# Mutations in a nanobody against a DUF4440 domain-containing protein

The starting design is a 112-residue nanobody (VHH) modelled against a loop-rich surface of a DUF4440 domain-containing protein from Actinomycetes.

Target sequence: MSTTEQQNTATDGPPAVQAIARITEAWANNDASAFASVFTEDATMILPGVYVKGREAIAEFMSKGYAGPYRGTRVTGTPVDVRVIGDDLTIVVTEGGVLMPGETEPDVSRRIKATWVVVRRGKSDWQLAAYHNAPAEQSA

Starting nanobody: EVQLVESGGGLVQAGGSLRLSCVASGIIIRNAFLAWYRQPPGNERDWVATIGDDYTNYADSVKGRFTVSRDNAKNTLYLQMNSLEPEDTATYYCWDHPYYIWGQGTLVTVSS

A model of the two together, with the target as the first chain:
């Protein structure tokens, strides 16, 4: 059975970057529980005008998004900066955004930059302690 | 700055129709990801409809009765509401991604 292609992409890059891949996969499935499982129990997620604290609250917030405006969408996030702070902490900056059905790149008007604070909680267990995004373009 | 200004709300009898407008400034709506929400009295905001480039989607409660559209020349988002029911009574808001800006809202009251 030929399913090895997805396994190769899942192991590419530093462990902190792999946390980003788990988020994009969860979003592609519109799976709020899977999305939230990437975060630490006490993690924060900040979007413009939005502050959510805790894995459980993140799952609830995303569940509403996937039942609403984000239904059927995907996301992309391309690392543009990776800073290894030590054995247990990596900060990643991505550029990306929400993808409408059929898109491979977000329109420039929908692009965001995001900071991901990724921490190691076990030997191979990297989780997102904080996420913060903002529009990539400043409004006029 | 990005601003969204809703208008067109009012009092209407059940079975009637209204068209809401949301005028945007500071963004070009042509490729924007925009939505309508509504907040019934004493309740949380509920998602109503979304419009993207070639994409629209609706909450089950309004599908077939409401239509979202936009006029790129006027930088304006519309919500056409037909066959209104008392349960559609709410303050209606437009919303955008990725700025997460809300308008001030426009009140729709549907009387029985």
């Amino acid at each position: 059975m030929s399913t090895t292609e997805q396994q190769n992409t899942a192991t590419d890059g530093p462990p902190a970057v792999q946390a980003i891949a788990r988020i994009t996969e969860a979003w592609a499935n519109n799976d709020a529980s899977a999305f939230a499982s990437v975060f630490t129990e006490d993690a924060t997620m900040i979007l413009p005008g939005v502050y959510v604290k805790g894995r459980e609250a993140i799952a609830e917030f995303m569940s509403k998004g996937y039942a609403g405006p984000y239904r059927g969408t995907r996301v992309t996030g391309t690392p543009v900066d990776v800073r290894v702070i030590g054995d247990d902490l990596t900060i990643v900056v991505t550029e990306g955004g929400v993808l409408m059905p059929g898109e491979t790149e977000p329109d420039v008007s929908r692009r965001i930059k995001a900071t991901w604070v990724v921490v190691r909680r076990g030997k191979s267990d990297w989780q997102l302690a904080a996420y913060h995004n903002a529009p990539a373009e400043q409004s006029a | 700055e990005v601003q969204l200004v809703e208008s067109g709300g009012g009092l209407v009898q059940a079975g009637g129709s209204l068209r809401l407008s949301c005028v945007a400034s500071g963004i070009i709506i042509r490729n924007a990801f925009l939505a309508w929400y509504r907040q019934p009295p004493g309740n949380e905001r509920d998602w109503v409809a979304t419009i993207g480039d070639d994409y629209t989607n609706y909450a089950d409660s309004v599908k077939g009765r409401f239509t979202v559209s936009r006029d790129n020349a006027k930088n304006t988002l519309y919500l056409q509401m037909n066959s209104l029911e008392p349960e559609d009574t709410a303050t209606y808001y437009c919303w955008d991604h990725p700025y997460y800006i809300w308008g001030q809202g426009t009140l729709v009251t549907v009387s029985s």

Numbering runs sequentially along each chain rather than by an antibody scheme. Binder residues F33, Y37, W47 and W95 gather around the target loop that carries P69 and Y70. In CDR3, H97 and Y100 both hydrogen-bond to target Y70, while P98 and Y99 rest against target P135. N31 in CDR1 reaches target D107 and R110, and CDR2 runs past target R71.

None of these nanobodies has been made or assayed, and all structures and binding effects are computed. Each variant is compared with its parent, the best design up to that point.

## Y100G

The Y100G substitution enhances predicted affinity for the target, and this variant becomes the parent. The CDR3 tyrosine lies against target L47 and P48 and hydrogen-bonds to target Y70, whereas glycine only grazes P48. Lost contacts do not explain a gain, though a smaller, more flexible residue may let CDR3 settle with less strain.

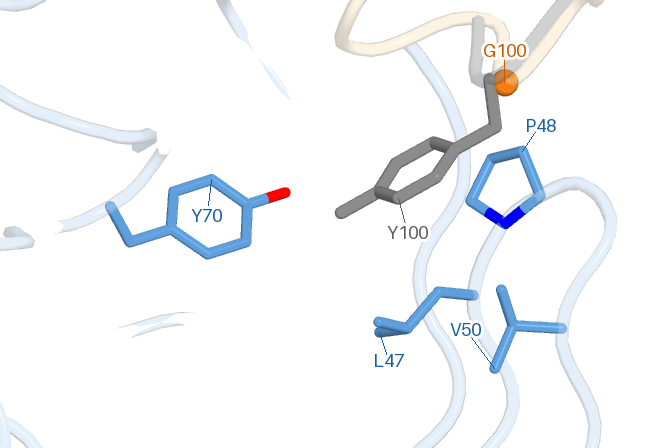
Y100G with target L47, P48 and Y70, showing the old side chain in gray, the new residue in orange and target residues in blue. These views use one predicted model apiece and draw its polar contacts as dashes; a bond that most other predictions lack is treated as absent in the text.

## H97M

The modelled interaction of the H97M variant loses a great deal of strength against the parent. Methionine keeps this CDR3 position in contact with target Y70 and V98 but gives up the hydrogen bond to Y70, a likely cause of the drop. Elsewhere, binder P98 leaves target P135, and binder N31 gains a hydrogen bond to target D107.

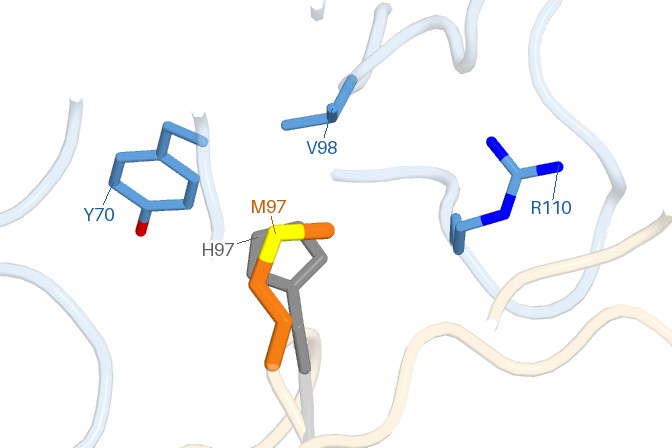
H97M with target Y70, V98 and R110.

## N57Y

With N57Y, predicted binding gets worse. The CDR2 asparagine hardly reaches target R71, while tyrosine leans on target P69 and R71 and hydrogen-bonds to the backbone of G68, P69 and R71. However, binder Y55 loses its own bond to that backbone, and binder N31 trades a backbone bond with target S109 for a bond to D107. The ring may disturb more than it adds.

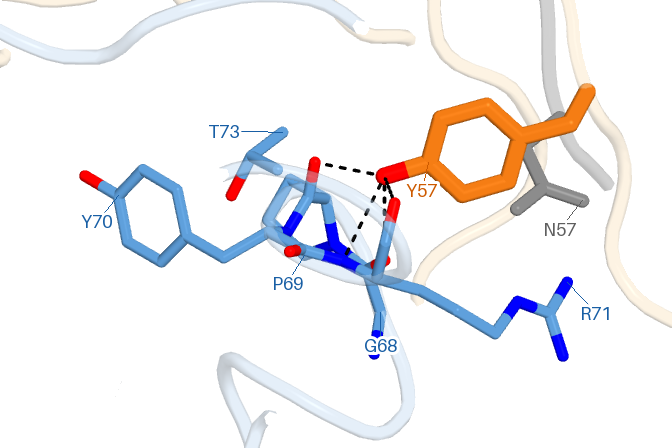
N57Y beside target G68, P69, Y70 and R71.

## H97L

Swapping in H97L is expected to leave the nanobody a much weaker binder. Leucine has no polar group to replace the hydrogen bond from histidine to target Y70. The variant cannot be placed reliably on the target, so there are no new contacts to interpret.

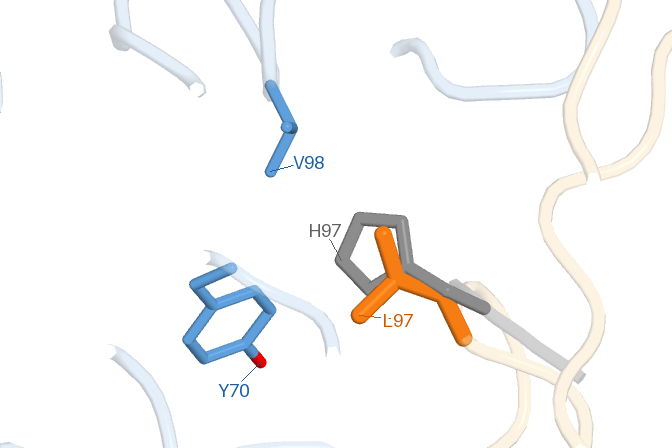
H97L with target Y70 and V98.

## P98L

Under P98L, interaction with the target is predicted to be favoured, and the mutation joins Y100G in the parent. Leucine keeps the CDR3 contacts with target R110 and P135 but not I112. Binder F33 also parts from target R110, and backbone-mediated bonds from binder N31 to target S109 and from binder Y99 to target E137 disappear. These losses leave the gain unexplained, although removing proline's backbone constraint may help.

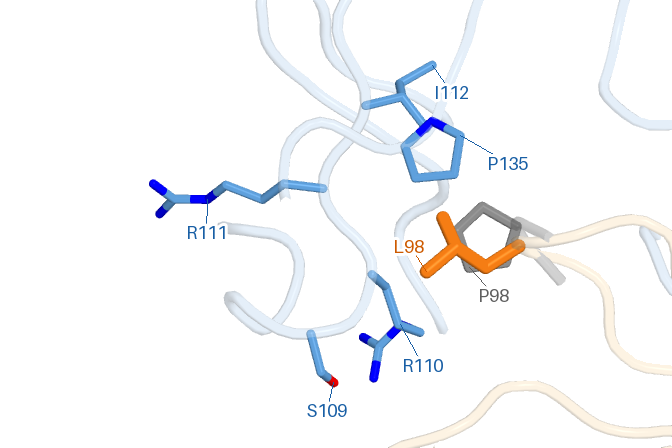
P98L among target R110, I112 and P135.

## T50I

The T50I substitution reduces computed affinity. Threonine in CDR2 only brushes target P69, and isoleucine makes fuller contact with it. Meanwhile binder F33 loses target P69 and binder H97 loses target V98, which suggests that the extra bulk displaces its neighbours.

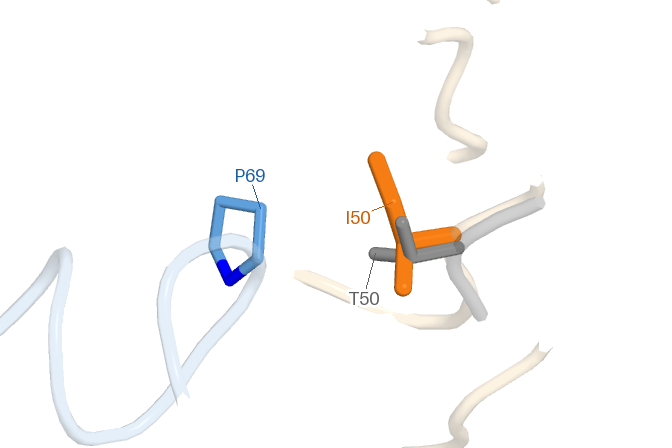
T50I next to target P69.

## H97I

The predicted interaction of the H97I variant is far weaker than the parent's. Isoleucine touches target P69 and Y70, but the hydrogen bond to Y70 and the contact with target V98 are gone. Binder W47 and T50 pick up target A67 and P69 respectively, while binder W95 loses P69. Again, nonpolar contact seems a poor substitute for the histidine's polar ring.

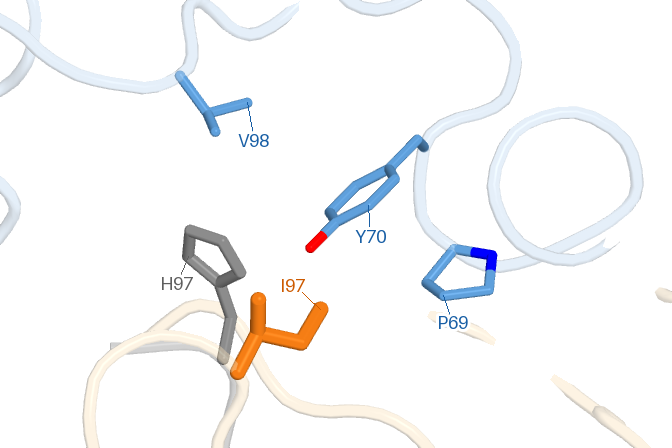
H97I with target P69, Y70 and V98.

## N31A

When it comes to N31A, predicted binding stays about where it was, and the parent keeps N31. Alanine drops the hydrogen bond from CDR1 to target D107, yet still sits against D107 and retains the backbone bond to target R110. The side-chain bond appears to add little, perhaps because water can satisfy the same groups.

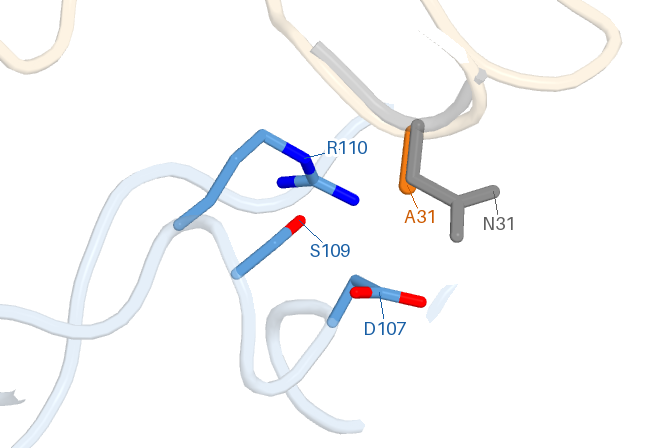
N31A beside target D107, S109 and R110.

## F33G

Swapping in F33G gives a far weaker predicted binder. The CDR1 phenylalanine covers a hydrophobic patch formed by target P69, Y70, V98 and M100. With glycine, no dependable bound arrangement emerges, plausibly because there is no side chain left to fill that space.

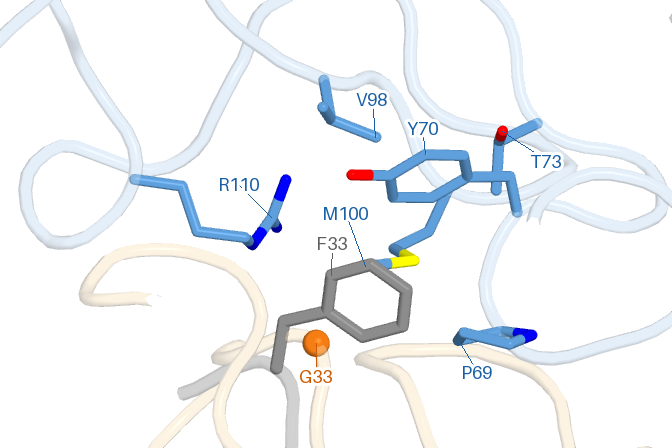
F33G with target P69, Y70, V98 and M100.

## N57R

Under N57R, the modelled interaction is strongly disfavoured. Arginine, like asparagine, makes only marginal contact with target R71, and binder F33 gains a contact with target R110. The contacts do not account for so large a loss, but repulsion between the new positive charge and target R71 is a possibility.

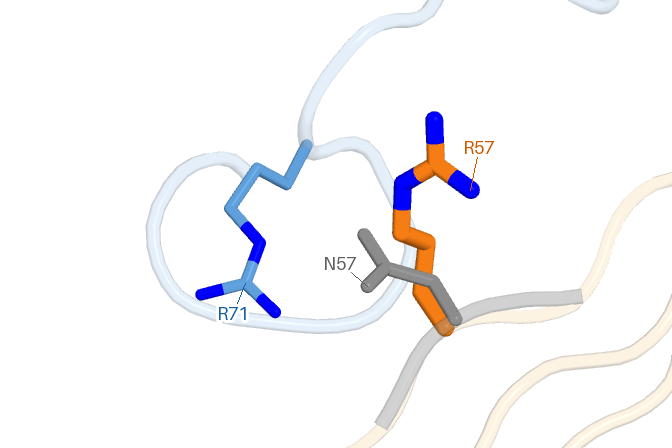
N57R next to target R71.

## H97W

The H97W substitution lowers predicted affinity. Tryptophan preserves the hydrogen bond to target Y70 and the contacts with Y70 and V98, and extends to target R110 and I112. The penalty is smaller than for methionine, leucine or isoleucine, which supports a role for the hydrogen bond. That a penalty remains suggests the smaller histidine ring also fits better.

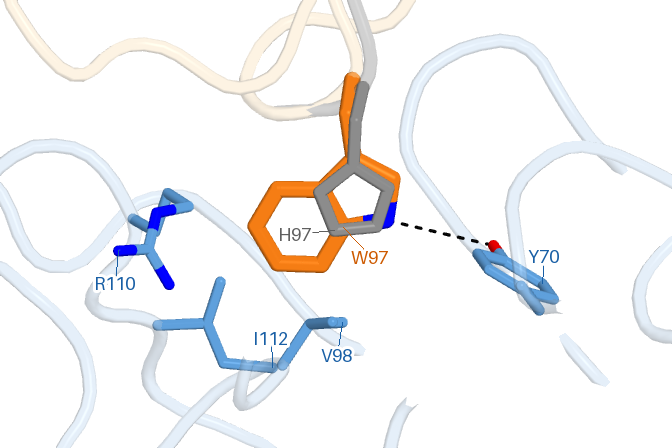
H97W among target Y70, V98, R110 and I112.

## Y99S

The computed interaction of the Y99S variant loses strength against the parent. Tyrosine at this CDR3 position lies along target P135 and S139, whereas serine leaves both and merely skims target P48. Aromatic rings stack well on proline, and losing that surface probably accounts for the decline.

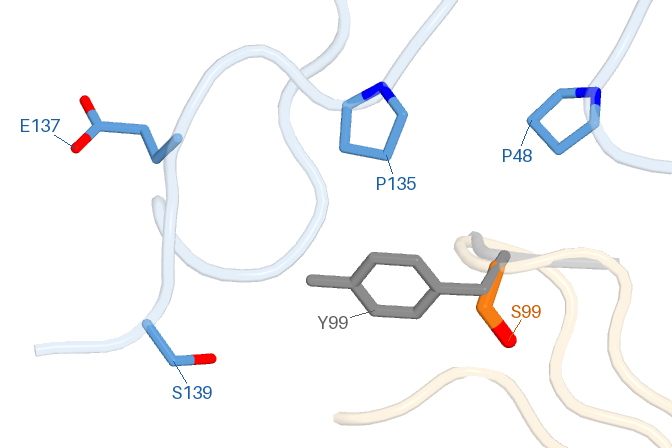
Y99S with target P48, P135 and S139.

## L98I

With L98I, predicted binding is essentially unchanged, so L98 stays in the parent. Isoleucine meets target R110 and P135 just as leucine does. This CDR3 position appears indifferent to where a hydrophobic side chain of this size branches.

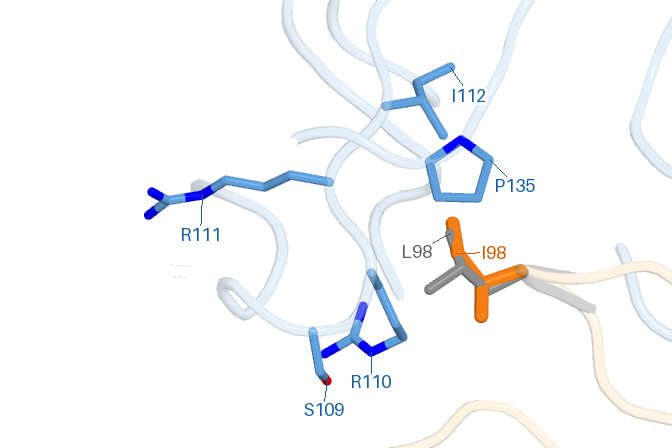
L98I beside target R110 and P135.

## F33L

Swapping in F33L is predicted to make the nanobody a stronger binder, and the mutation is carried forward with P98L/Y100G. Leucine holds on to target Y70 and M100, releases P69 and V98, and adds R110. Binder N31 and A32 form backbone hydrogen bonds to target S109 and binder T50 meets target P69, although binder Y58 loses its backbone bond to target R71. A smaller hydrophobic side chain may let CDR1 draw closer while still covering the patch.

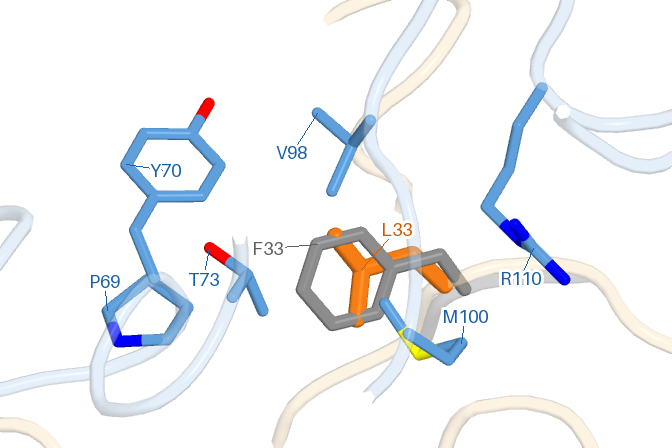
F33L with target P69, Y70, V98, M100 and R110.

## N57D

Under N57D, the predicted interaction is largely unaffected, and the parent retains N57. Aspartate turns a glancing contact with target R71 into a salt bridge, and binder Y58 regains its backbone bond to that residue. The positive charge of binder K63 also ends up near target R71, which, with the cost of desolvating the carboxylate, may cancel the benefit.

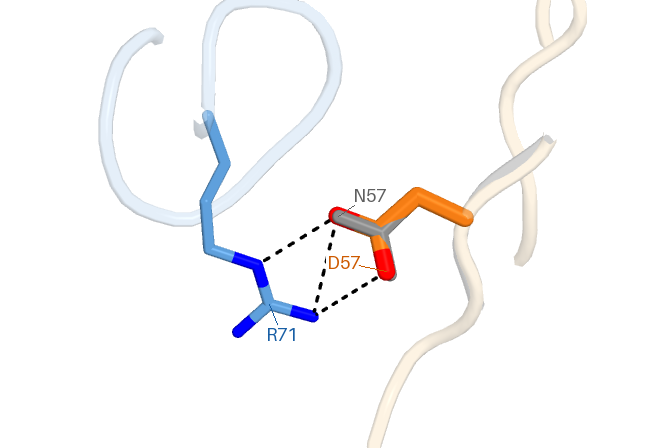
N57D next to target R71.

## Y99N

The Y99N substitution reduces expected affinity. Tyrosine rests on target P135, while asparagine makes only faint contact with target P48, P135 and S139. As with serine, a small polar side chain seems unable to replace the broad face of the ring.

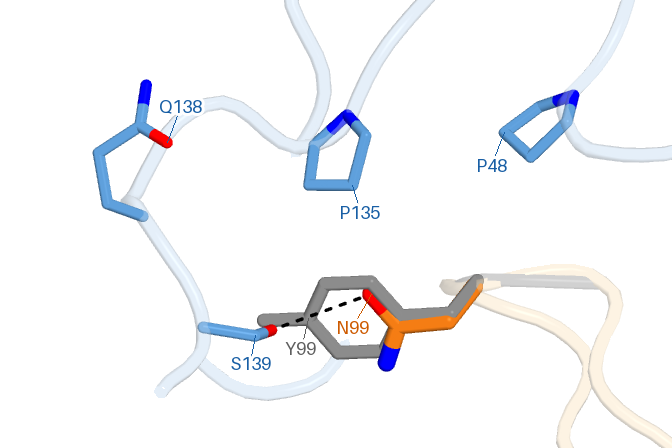
Y99N among target P48, P135 and S139.

## L33I

The modelled interaction of the L33I variant is weaker than the parent's. Isoleucine keeps target M100 and R110 but exchanges Y70 for V98. Binder N31 and A32 lose their backbone bonds to target S109, while binder Y58 recovers its bond to target R71. Branching next to the backbone may prevent the CDR1 placement that leucine allows.

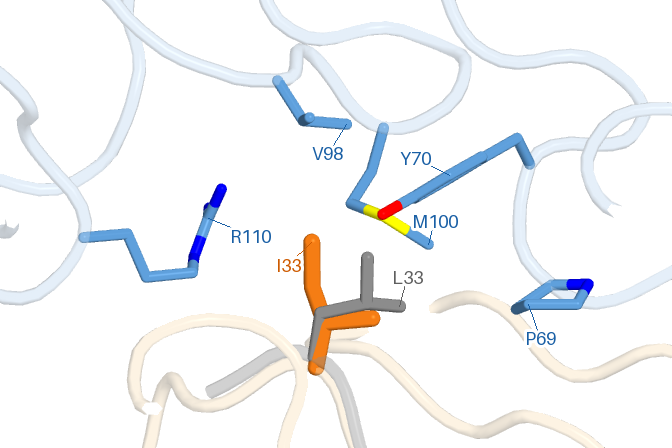
L33I with target Y70, V98, M100 and R110.

## F33L/P98L/Y100G and the target's preferences

The best design overall is F33L/P98L/Y100G. It is predicted to bind far better than the starting nanobody, and its interface is modelled with confidence.

Final nanobody: EVQLVESGGGLVQAGGSLRLSCVASGIIIRNALLAWYRQPPGNERDWVATIGDDYTNYADSVKGRFTVSRDNAKNTLYLQMNSLEPEDTATYYCWDHLYGIWGQGTLVTVSS

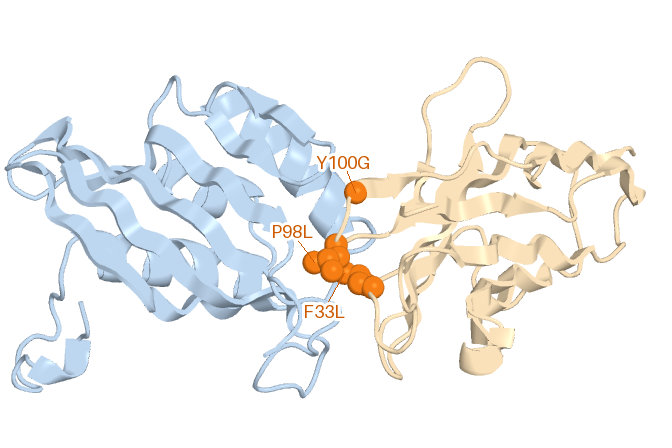
The whole final complex, with the target in pale blue, the binder in pale orange and F33L/P98L/Y100G as orange spheres.

The predictions favour a binder that surrounds target P69 and Y70, using Y37, W47, T50 and W95 for surface contact and H97 for a hydrogen bond to Y70. Binder position 97 does best with histidine: nonpolar replacements are very costly, and even tryptophan, which keeps the bond, falls short. Binder position 33 needs a hydrophobic side chain against target Y70 and M100, with leucine preferred to phenylalanine or isoleucine, and glycine strongly disfavoured.

Near target P135, the predictions favour leucine or isoleucine at binder position 98 and tyrosine over a small polar residue at 99. Glycine is preferred to tyrosine at binder position 100, despite making less contact. Binder position 31 accepts asparagine or alanine, and 57 accepts asparagine or aspartate.

Changes to avoid include isoleucine at binder position 50 and tyrosine or, especially, arginine at 57 beside target R71. On this surface, an added contact or salt bridge does not by itself improve predicted binding, so each needs weighing against its effect on neighbouring residues.